# Antibody Fv design against a bacterial PilZ domain protein

The target is a bacterial PilZ domain-containing protein. Its site combines strands, an adjoining loop and a helical face.

Target sequence: MLIGEYLMSDDLFERRQAERRYALNFLDYEVISDTDVVLGRGLARTLNVSESGLRLETSQFFEPGQKLRITLGLNNELIQVNGRVINSQPETDDLCSSGIMFLEFDEADRRTYQKHFDALKNAVEQ

Starting Fv: VH: EVQLLESGGGLVQPGGSLRLSCAASGFTFSSFTMSWVRQAPGKGLELVSDISSSVDDYATYYSDSVKDRFTISRDDSKNTLYLQMNSLRAEDTAVYYCTVTFDLLVDYWGQGTLVTVSS VL: DIQLTQSPSSLSASVGDRVTITCRASQSINYKGVNLLHWYQQKPGKAPKLLIYRTDFLASGVPSRFSGSGSGTDFTLTISSLQPEDFATYYCQHSGKHTRTFGGGTKVEIK

Here is the predicted structure of the unmutated complex.
Amino acid sequence: MLIGEYLMSDDLFERRQAERRYALNFLDYEVISDTDVVLGRGLARTLNVSESGLRLETSQFFEPGQKLRITLGLNNELIQVNGRVINSQPETDDLCSSGIMFLEFDEADRRTYQKHFDALKNAVEQ
Amino acid sequence: EVQLLESGGGLVQPGGSLRLSCAASGFTFSSFTMSWVRQAPGKGLELVSDISSSVDDYATYYSDSVKDRFTISRDDSKNTLYLQMNSLRAEDTAVYYCTVTFDLLVDYWGQGTLVTVSS
Amino acid sequence: DIQLTQSPSSLSASVGDRVTITCRASQSINYKGVNLLHWYQQKPGKAPKLLIYRTDFLASGVPSRFSGSGSGTDFTLTISSLQPEDFATYYCQHSGKHTRTFGGGTKVEIK
Repeated sequence: MLIGEYLMSDDLFERRQAERRYALNFLDYEVISDTDVVLGRGLARTLNVSESGLRLETSQFFEPGQKLRITLGLNNELIQVNGRVINSQPETDDLCSSGIMFLEFDEADRRTYQKHFDALKNAVEQ
Repeated sequence: EVQLLESGGGLVQPGGSLRLSCAASGFTFSSFTMSWVRQAPGKGLELVSDISSSVDDYATYYSDSVKDRFTISRDDSKNTLYLQMNSLRAEDTAVYYCTVTFDLLVDYWGQGTLVTVSS
Repeated sequence: DIQLTQSPSSLSASVGDRVTITCRASQSINYKGVNLLHWYQQKPGKAPKLLIYRTDFLASGVPSRFSGSGSGTDFTLTISSLQPEDFATYYCQHSGKHTRTFGGGTKVEIK
């Protein structure tokens, strides 16, 4: 079952923050140190995505400030992006969610991500 | 729980046609590439065809062995994948698996449906 | 397109043996340090099951005696101590942008 999430910060005048879209994508991640040493690995799912980040669902808790190297498959395409954990919270007894802000984007990967985000935006409006 | 249930297999004469279906549940069907993979008796696995999601404009790919004879399609409103098989040949005899690829990383497979092409 | 060549095509081994299976890609499949080379286990009459994804990540529920390694064109599946339930056929598979390619398979038989 899909759980939809719209922008919840609707202002009376204008929206002020990055638009979020519900998405269920698998990704793999590597927890990396500030010197890019791999400290851990795993699979995750996205709960929602925006132009500047995503929210992950995982079985393990990430500490705010941790760096992740994320490999995300978008249909027939693959991108890789570094991110920083902004916040984390329990969702169920077994699952956590974490907000991730993208740190750097290869330009080709950014175009690929934007294409997917735009298509997801159109699909939700149906 | 991801579930894929193939149907439509059976015995058919050479030159005949058959349509396979795959009912999907437990995931957002419209978001993922769907595929047909087949396995002839005693042989290895062979990709038959892929169909992407709307992100890639439902792009399709066919192996050379089935190109121009088979047509893959999907109905996202019914969570169903199809394979229309025309001009069937004896070498098309195989178990046909419906598969979903979660972002190129994780695949799920149905139980398969047997297609036998024999006179 | 990418071709995958598995070696050997079959082998006989005893419980407890170390088993090594190789998969060679016809050209490098490395993309930004990522090699989308997966390993599947298939038992007679069953659909293939994912064993290892992206070269060396174990799929959920897969015993630690299984491991994967490699990069570029040369990849290896290793079973450190073969168990009775490991007698099966193993396939490598590459997921490309528009193609999915399987190796020819390696049948592991009891000696």

All structures and binding outcomes here are computed predictions, not measurements. Numbering is sequential along each chain. Binder residues carry VH or VL; unprefixed residues belong to the target.

Initially, VH meets the N75/N76 loop and helical H116 and A119, while VL covers strand residues D28, R41, L43 and L78. The starting Fv serves as the current lead.

## VH F32I/D103E

VH F32 in CDR-H1 grazes L24 and N75, and VH D103 in CDR-H3 rests on N25 and G73. Swap in F32I/D103E and predicted binding stays about level with the current lead. The isoleucine remains peripheral and the glutamate lies against F26 and G73, apparently with no net benefit. Neither is kept.

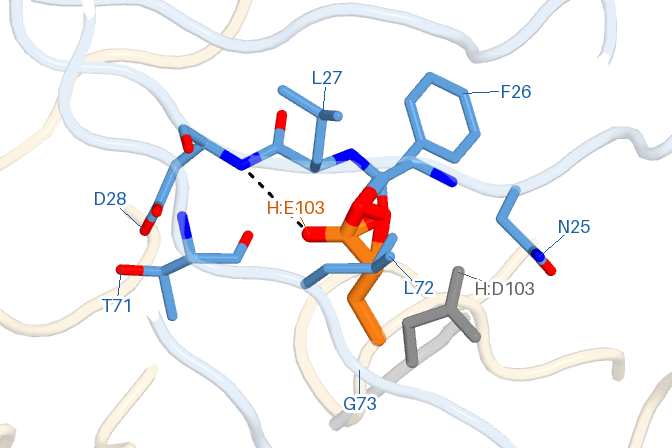
VH D103E near F26 and G73, with the old side chain gray, the new one orange and target residues blue. These views use one predicted model apiece and draw its polar contacts as dashes; the discussion ignores those that don't recur across predictions.

## VH D103V

This mutation replaces the aspartate beside N25 and G73 with a small hydrophobic residue. The modelled variant plausibly binds the same, and the lead stands. Valine contacts N25 and F26 in a shifted pose, suggesting that the charge is dispensable but removing it is not enough.

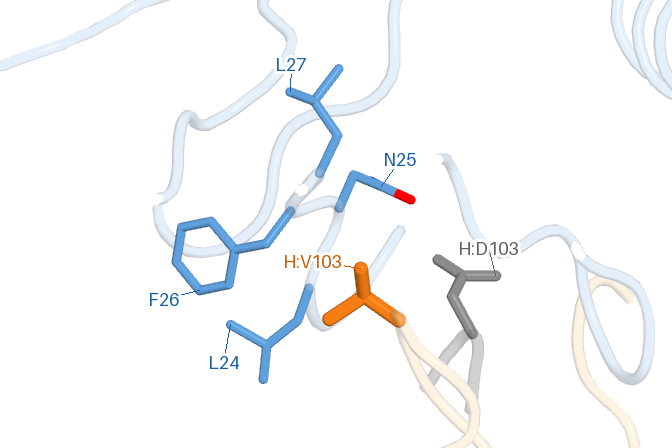
VH D103V near N25 and F26, with the old binder laid onto the new pose.

## VH D56T/F102Y and VL R54M/F57A

VH D56 sits near the like-charged E77, and VH F102 has no stable contact. In CDR-L2, VL R54 salt-bridges D28 and VL F57 covers D28 and R41. With these mutations, predicted association deteriorates, and they are dropped. No reliable pose emerges. Losing the CDR-L2 contacts could be responsible, but no mutation is isolated.

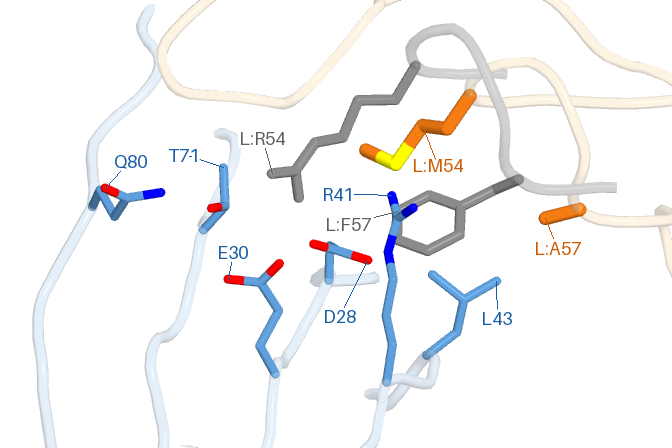
VL R54M/F57A with D28, E30, R41 and L43.

## VL K97T

VL K97 in CDR-L3 only brushes N76 and E77. If we introduce K97T, we expect steady binding. Threonine still skims N76, so this edge position probably contributes little. The lead is unchanged.

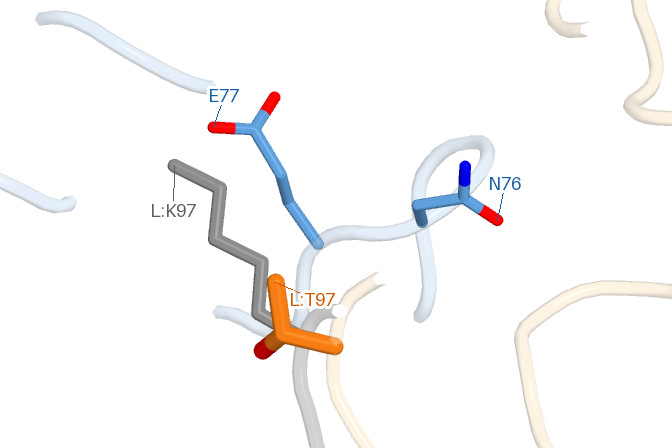
VL K97T beside N76 and E77.

## VH D56N/V106P and VL Y31K/G96E

VH D56 neighbors E77 and VL Y31 lies on L78, while VH V106 and VL G96 make no lasting contact. Swap in this set and the binder is predicted to match the current lead, which stays. The pose moves and VH N56 hydrogen-bonds to N75, but VH T33 loses its own bond there and VL K31 hardly reaches L78. Gains and losses may cancel.

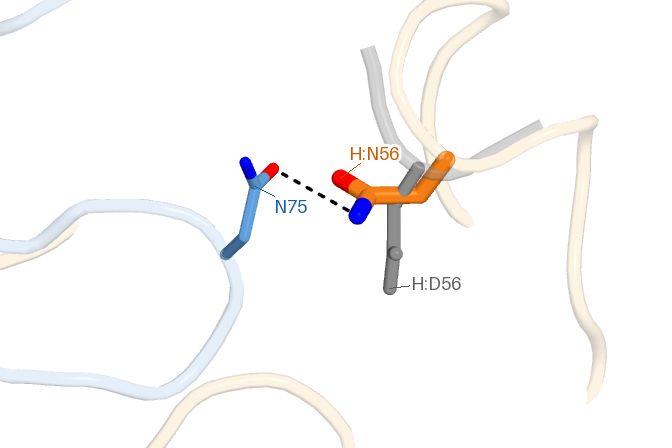
VH D56N near N75, with the old binder laid onto the new pose.

## VH D103N

Here the aspartate against N25 and G73 becomes its neutral amide counterpart. The modelled variant plausibly binds better and becomes the current lead. Asparagine packs against F26, L27 and L72 and hydrogen-bonds to the G73 backbone, while VH S53 gains a bond to N75. Its amide can donate a hydrogen bond, which may explain why it helps where glutamate and valine do not.

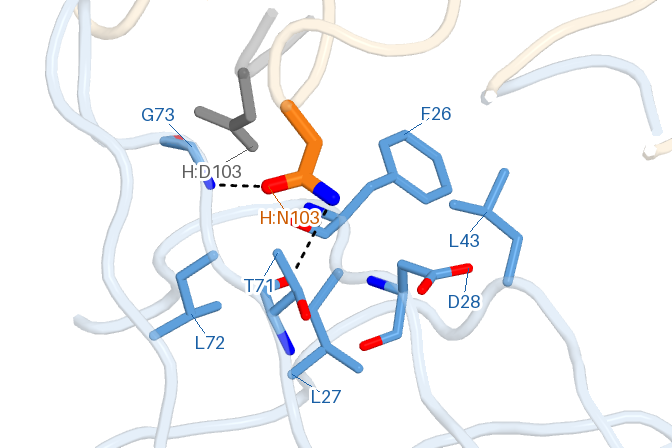
VH D103N among F26, L27, L72 and G73.

## VL R54T

In the current lead, VL R54 rests on D28 and forms salt bridges with D28 and E30. With R54T, computed association weakens, so arginine stays. Threonine makes no sustained contact, the pose shifts, and VH N103 loses its G73 bond. It is probably too short, besides lacking the charge this acidic patch favors.

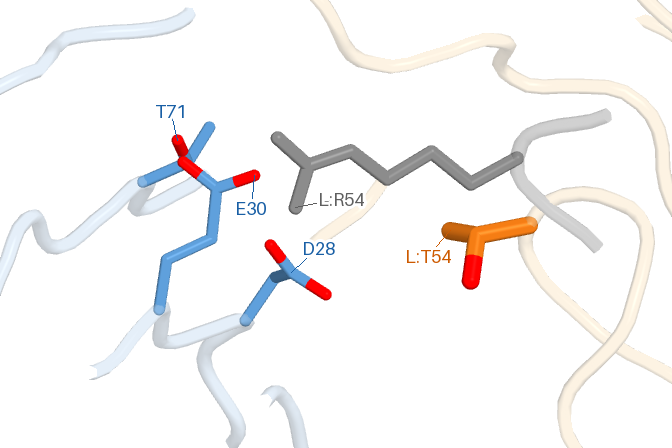
VL R54T with D28, E30 and T71.

## VH T28F/S31I/S52E/T101I

VH T28 and VH T101 have no consistent contacts, and VH S31 and VH S52 just reach N75. If we introduce these mutations, we expect tighter binding, and all are carried forward. In a shifted pose, VH F28 packs on L120, A123 and V124, and VH I31 on A119 and L120, with its backbone bonding to N75. VH E52 hydrogen-bonds to N76, while VH I101 only skirts the loop. Burying the hydrophobic helix face is a likely reason, though the credit belongs to the set.

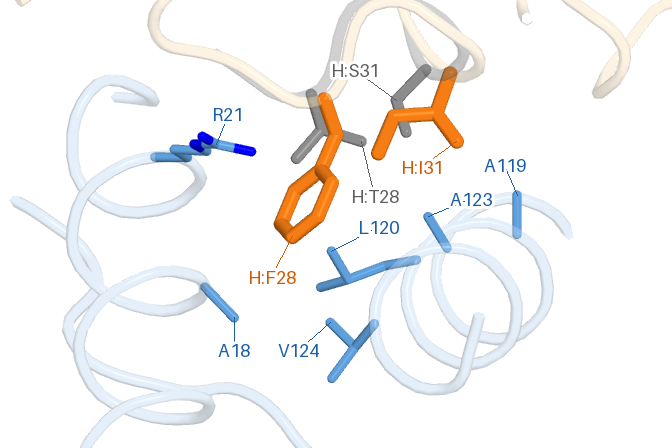
VH T28F/S31I near A119, L120, A123 and V124, with the old binder laid onto the new pose.

## VH N103S and VL F57E

VH N103 now bonds to the backbones of F26 and G73, and VL F57 lies over G42 and L43. Swap in both mutations and the result is a weaker predicted binder, which is set aside. Serine barely reaches its neighbors. Glutamate gains a salt bridge to R41, but this apparently cannot offset the lost backbone bonds and aromatic packing.

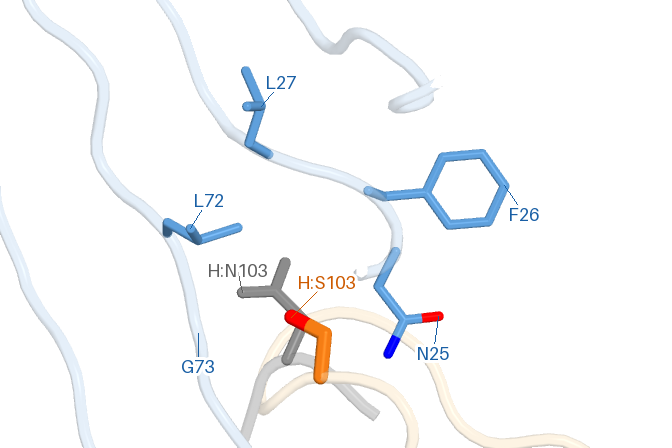
VH N103S with N25, F26 and G73.

## VH D56N and VL Y31K

VH D56 salt-bridges K115 but remains close to E77, and VL Y31 contacts L78. With both mutations, the modelled variant plausibly binds better and takes over as the current lead. VH N56 hydrogen-bonds to K115, VL K31 maintains the L78 contact, and VH T33 and VH S53 regain bonds to N75. Relief of repulsion from E77 may contribute. The same pair brings no gain in the earlier combination with VH V106P and VL G96E, so context seems to matter.

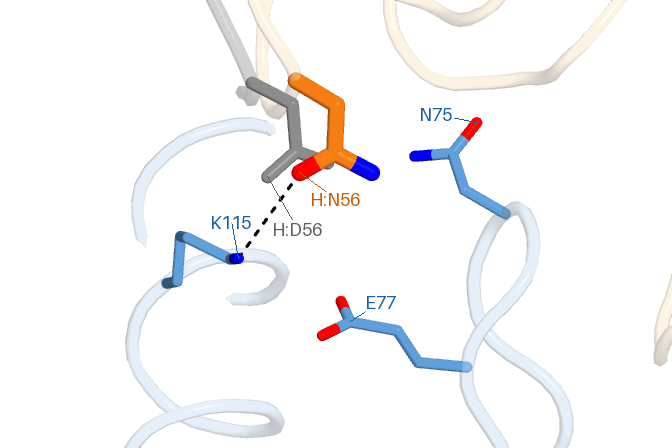
VH D56N with N75, E77 and K115.

## VH F28Y/F32I/E52R/L104V

VH F28 contacts R21, L120, A123 and V124, and VH F32 contacts L24. VH E52 bonds to N76, and VH L104 lies against G73, N76 and L78. With this set, predicted association deteriorates sharply, and the lead stands. Tyrosine retains the helix contacts, but isoleucine loses L24, arginine loses the N76 bond, and valine gives up G73 and L78 while bonding backbone to backbone with N75. The pose also shifts, so the damage may be cumulative.

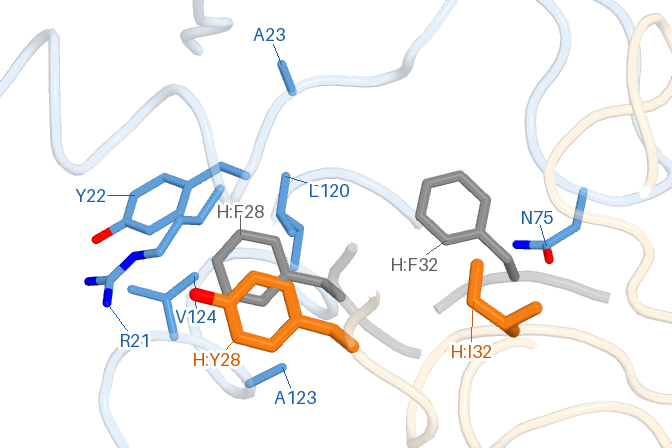
VH F28Y/F32I with R21, Y22, N75, L120, A123 and V124.

## VH D107Q and VL Y53N

VH D107 grazes F26, and framework residue VL Y53 packs on L43 and bonds to its backbone. If we introduce both mutations, we expect looser binding, so neither is kept. VL N53 trades L43 for a bond to D28, and VH N103 loses its own D28 bond. Glutamine stays peripheral. Either mutation could be responsible.

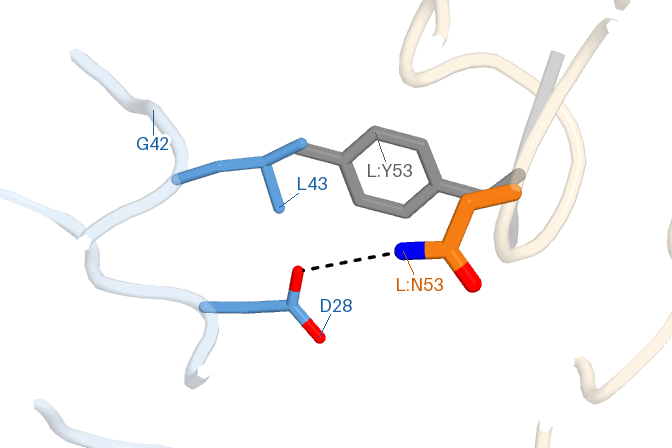
VL Y53N with D28, G42 and L43.

## VH D107Q

The aspartate at the edge of F26 now changes alone. Swap in D107Q and predicted binding is weaker, leaving the lead in place. Glutamine's marginal F26 contact does not explain this, but VH N103 again loses its D28 bond, hinting at an indirect effect on CDR-H3. The previous loss therefore cannot be pinned on VL Y53N.

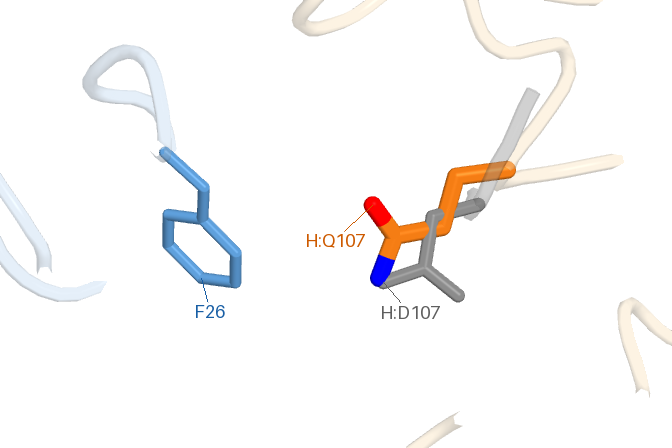
VH D107Q beside F26.

## VL R54K

VL R54 both packs and pairs with D28, and this mutation preserves its charge. The modelled variant plausibly binds worse and is not adopted. Lysine keeps both interactions, so the contacts offer little explanation. Taken with the threonine result, this suggests that arginine's reach and flat guanidinium group matter beyond charge.

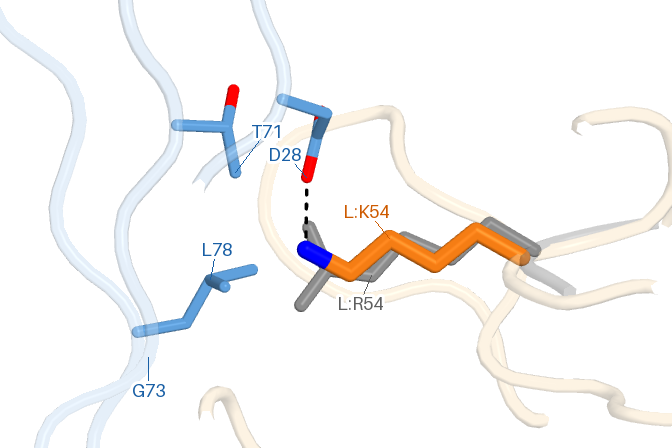
VL R54K with D28, T71, G73 and L78.

## VH V55I/Y108W

VH V55 rests on K115 and H116, and VH Y108 on F26. With V55I/Y108W, computed association falls steeply, and both are discarded. Isoleucine adds A119, but tryptophan leaves F26 and only brushes L24. VH F32 loses L24 and VH N103 its D28 bond. Extra bulk may disturb the fit, though neither mutation is tested alone.

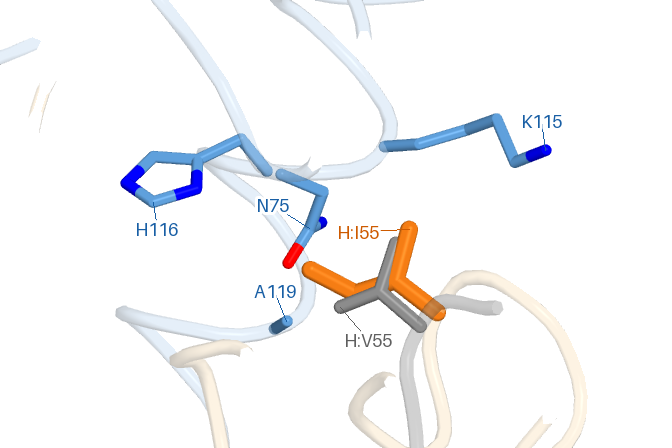
VH V55I with N75, K115, H116 and A119.

## VH F28P/I31L/L104I and VL Y53Q

VH F28 and VH I31 cover the helix around L120, VH L104 meets G73, N76 and L78, and VL Y53 holds L43. If we introduce these mutations, we expect looser binding, and the lead stays. In a shifted pose, proline has no stable contact and glutamine loses the L43 backbone bond. VH L31 still packs on the helix and VH I104 on N76 and L78, but VH T33 releases N75. Losing the aromatic ring on the helix is one plausible cause.

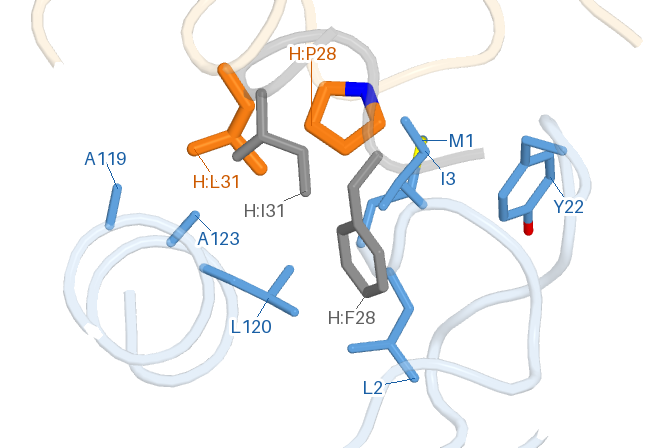
VH F28P/I31L with Y22, A119, L120 and A123.

## The final design

The best design carries VH T28F/S31I/S52E/D56N/T101I/D103N and VL Y31K. It is predicted to bind far better than the start, with a confidently modelled interface.

Final Fv: VH: EVQLLESGGGLVQPGGSLRLSCAASGFFFSIFTMSWVRQAPGKGLELVSDIESSVNDYATYYSDSVKDRFTISRDDSKNTLYLQMNSLRAEDTAVYYCTVIFNLLVDYWGQGTLVTVSS VL: DIQLTQSPSSLSASVGDRVTITCRASQSINKKGVNLLHWYQQKPGKAPKLLIYRTDFLASGVPSRFSGSGSGTDFTLTISSLQPEDFATYYCQHSGKHTRTFGGGTKVEIK

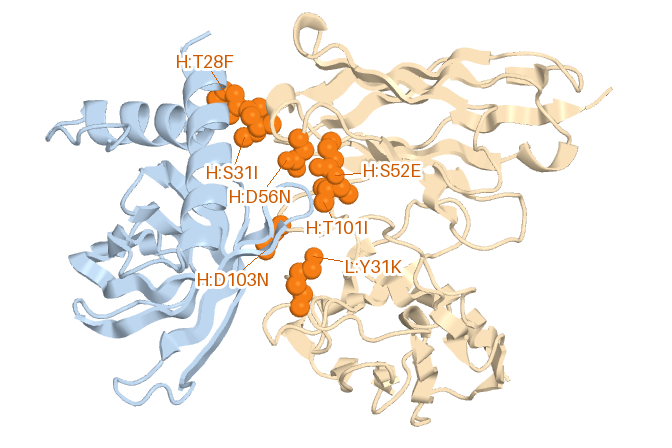
The final complex, with the target pale blue, the binder pale orange and side chains that differ from the start as orange spheres.

## What this target wants from a binder

The predictions favor hydrophobic cover for A119, L120, A123 and V124, supplied by VH F28 and VH I31. The N75/N76 loop takes hydrogen bonds from VH T33, VH E52 and VH S53, with VH L104 packed alongside. Neutral amides suit VH position 103, beside D28 and the G73 backbone, and apparently VH position 56, near K115 and E77.

On the strands, the models favor arginine at VL position 54 against D28. They also retain aromatic residues on L43 (VL Y53), R41 and G42 (VL F57), and F26 (VH F102 and VH Y108), with CDR-L1 covering L78.

The clearest predicted liabilities are threonine or lysine at VL position 54 and glutamine at VH position 107, despite its slight contact. Combinations that strip interface aromatics or enlarge VH V55 and VH Y108 together are also disfavored, although their individual mutations remain unresolved.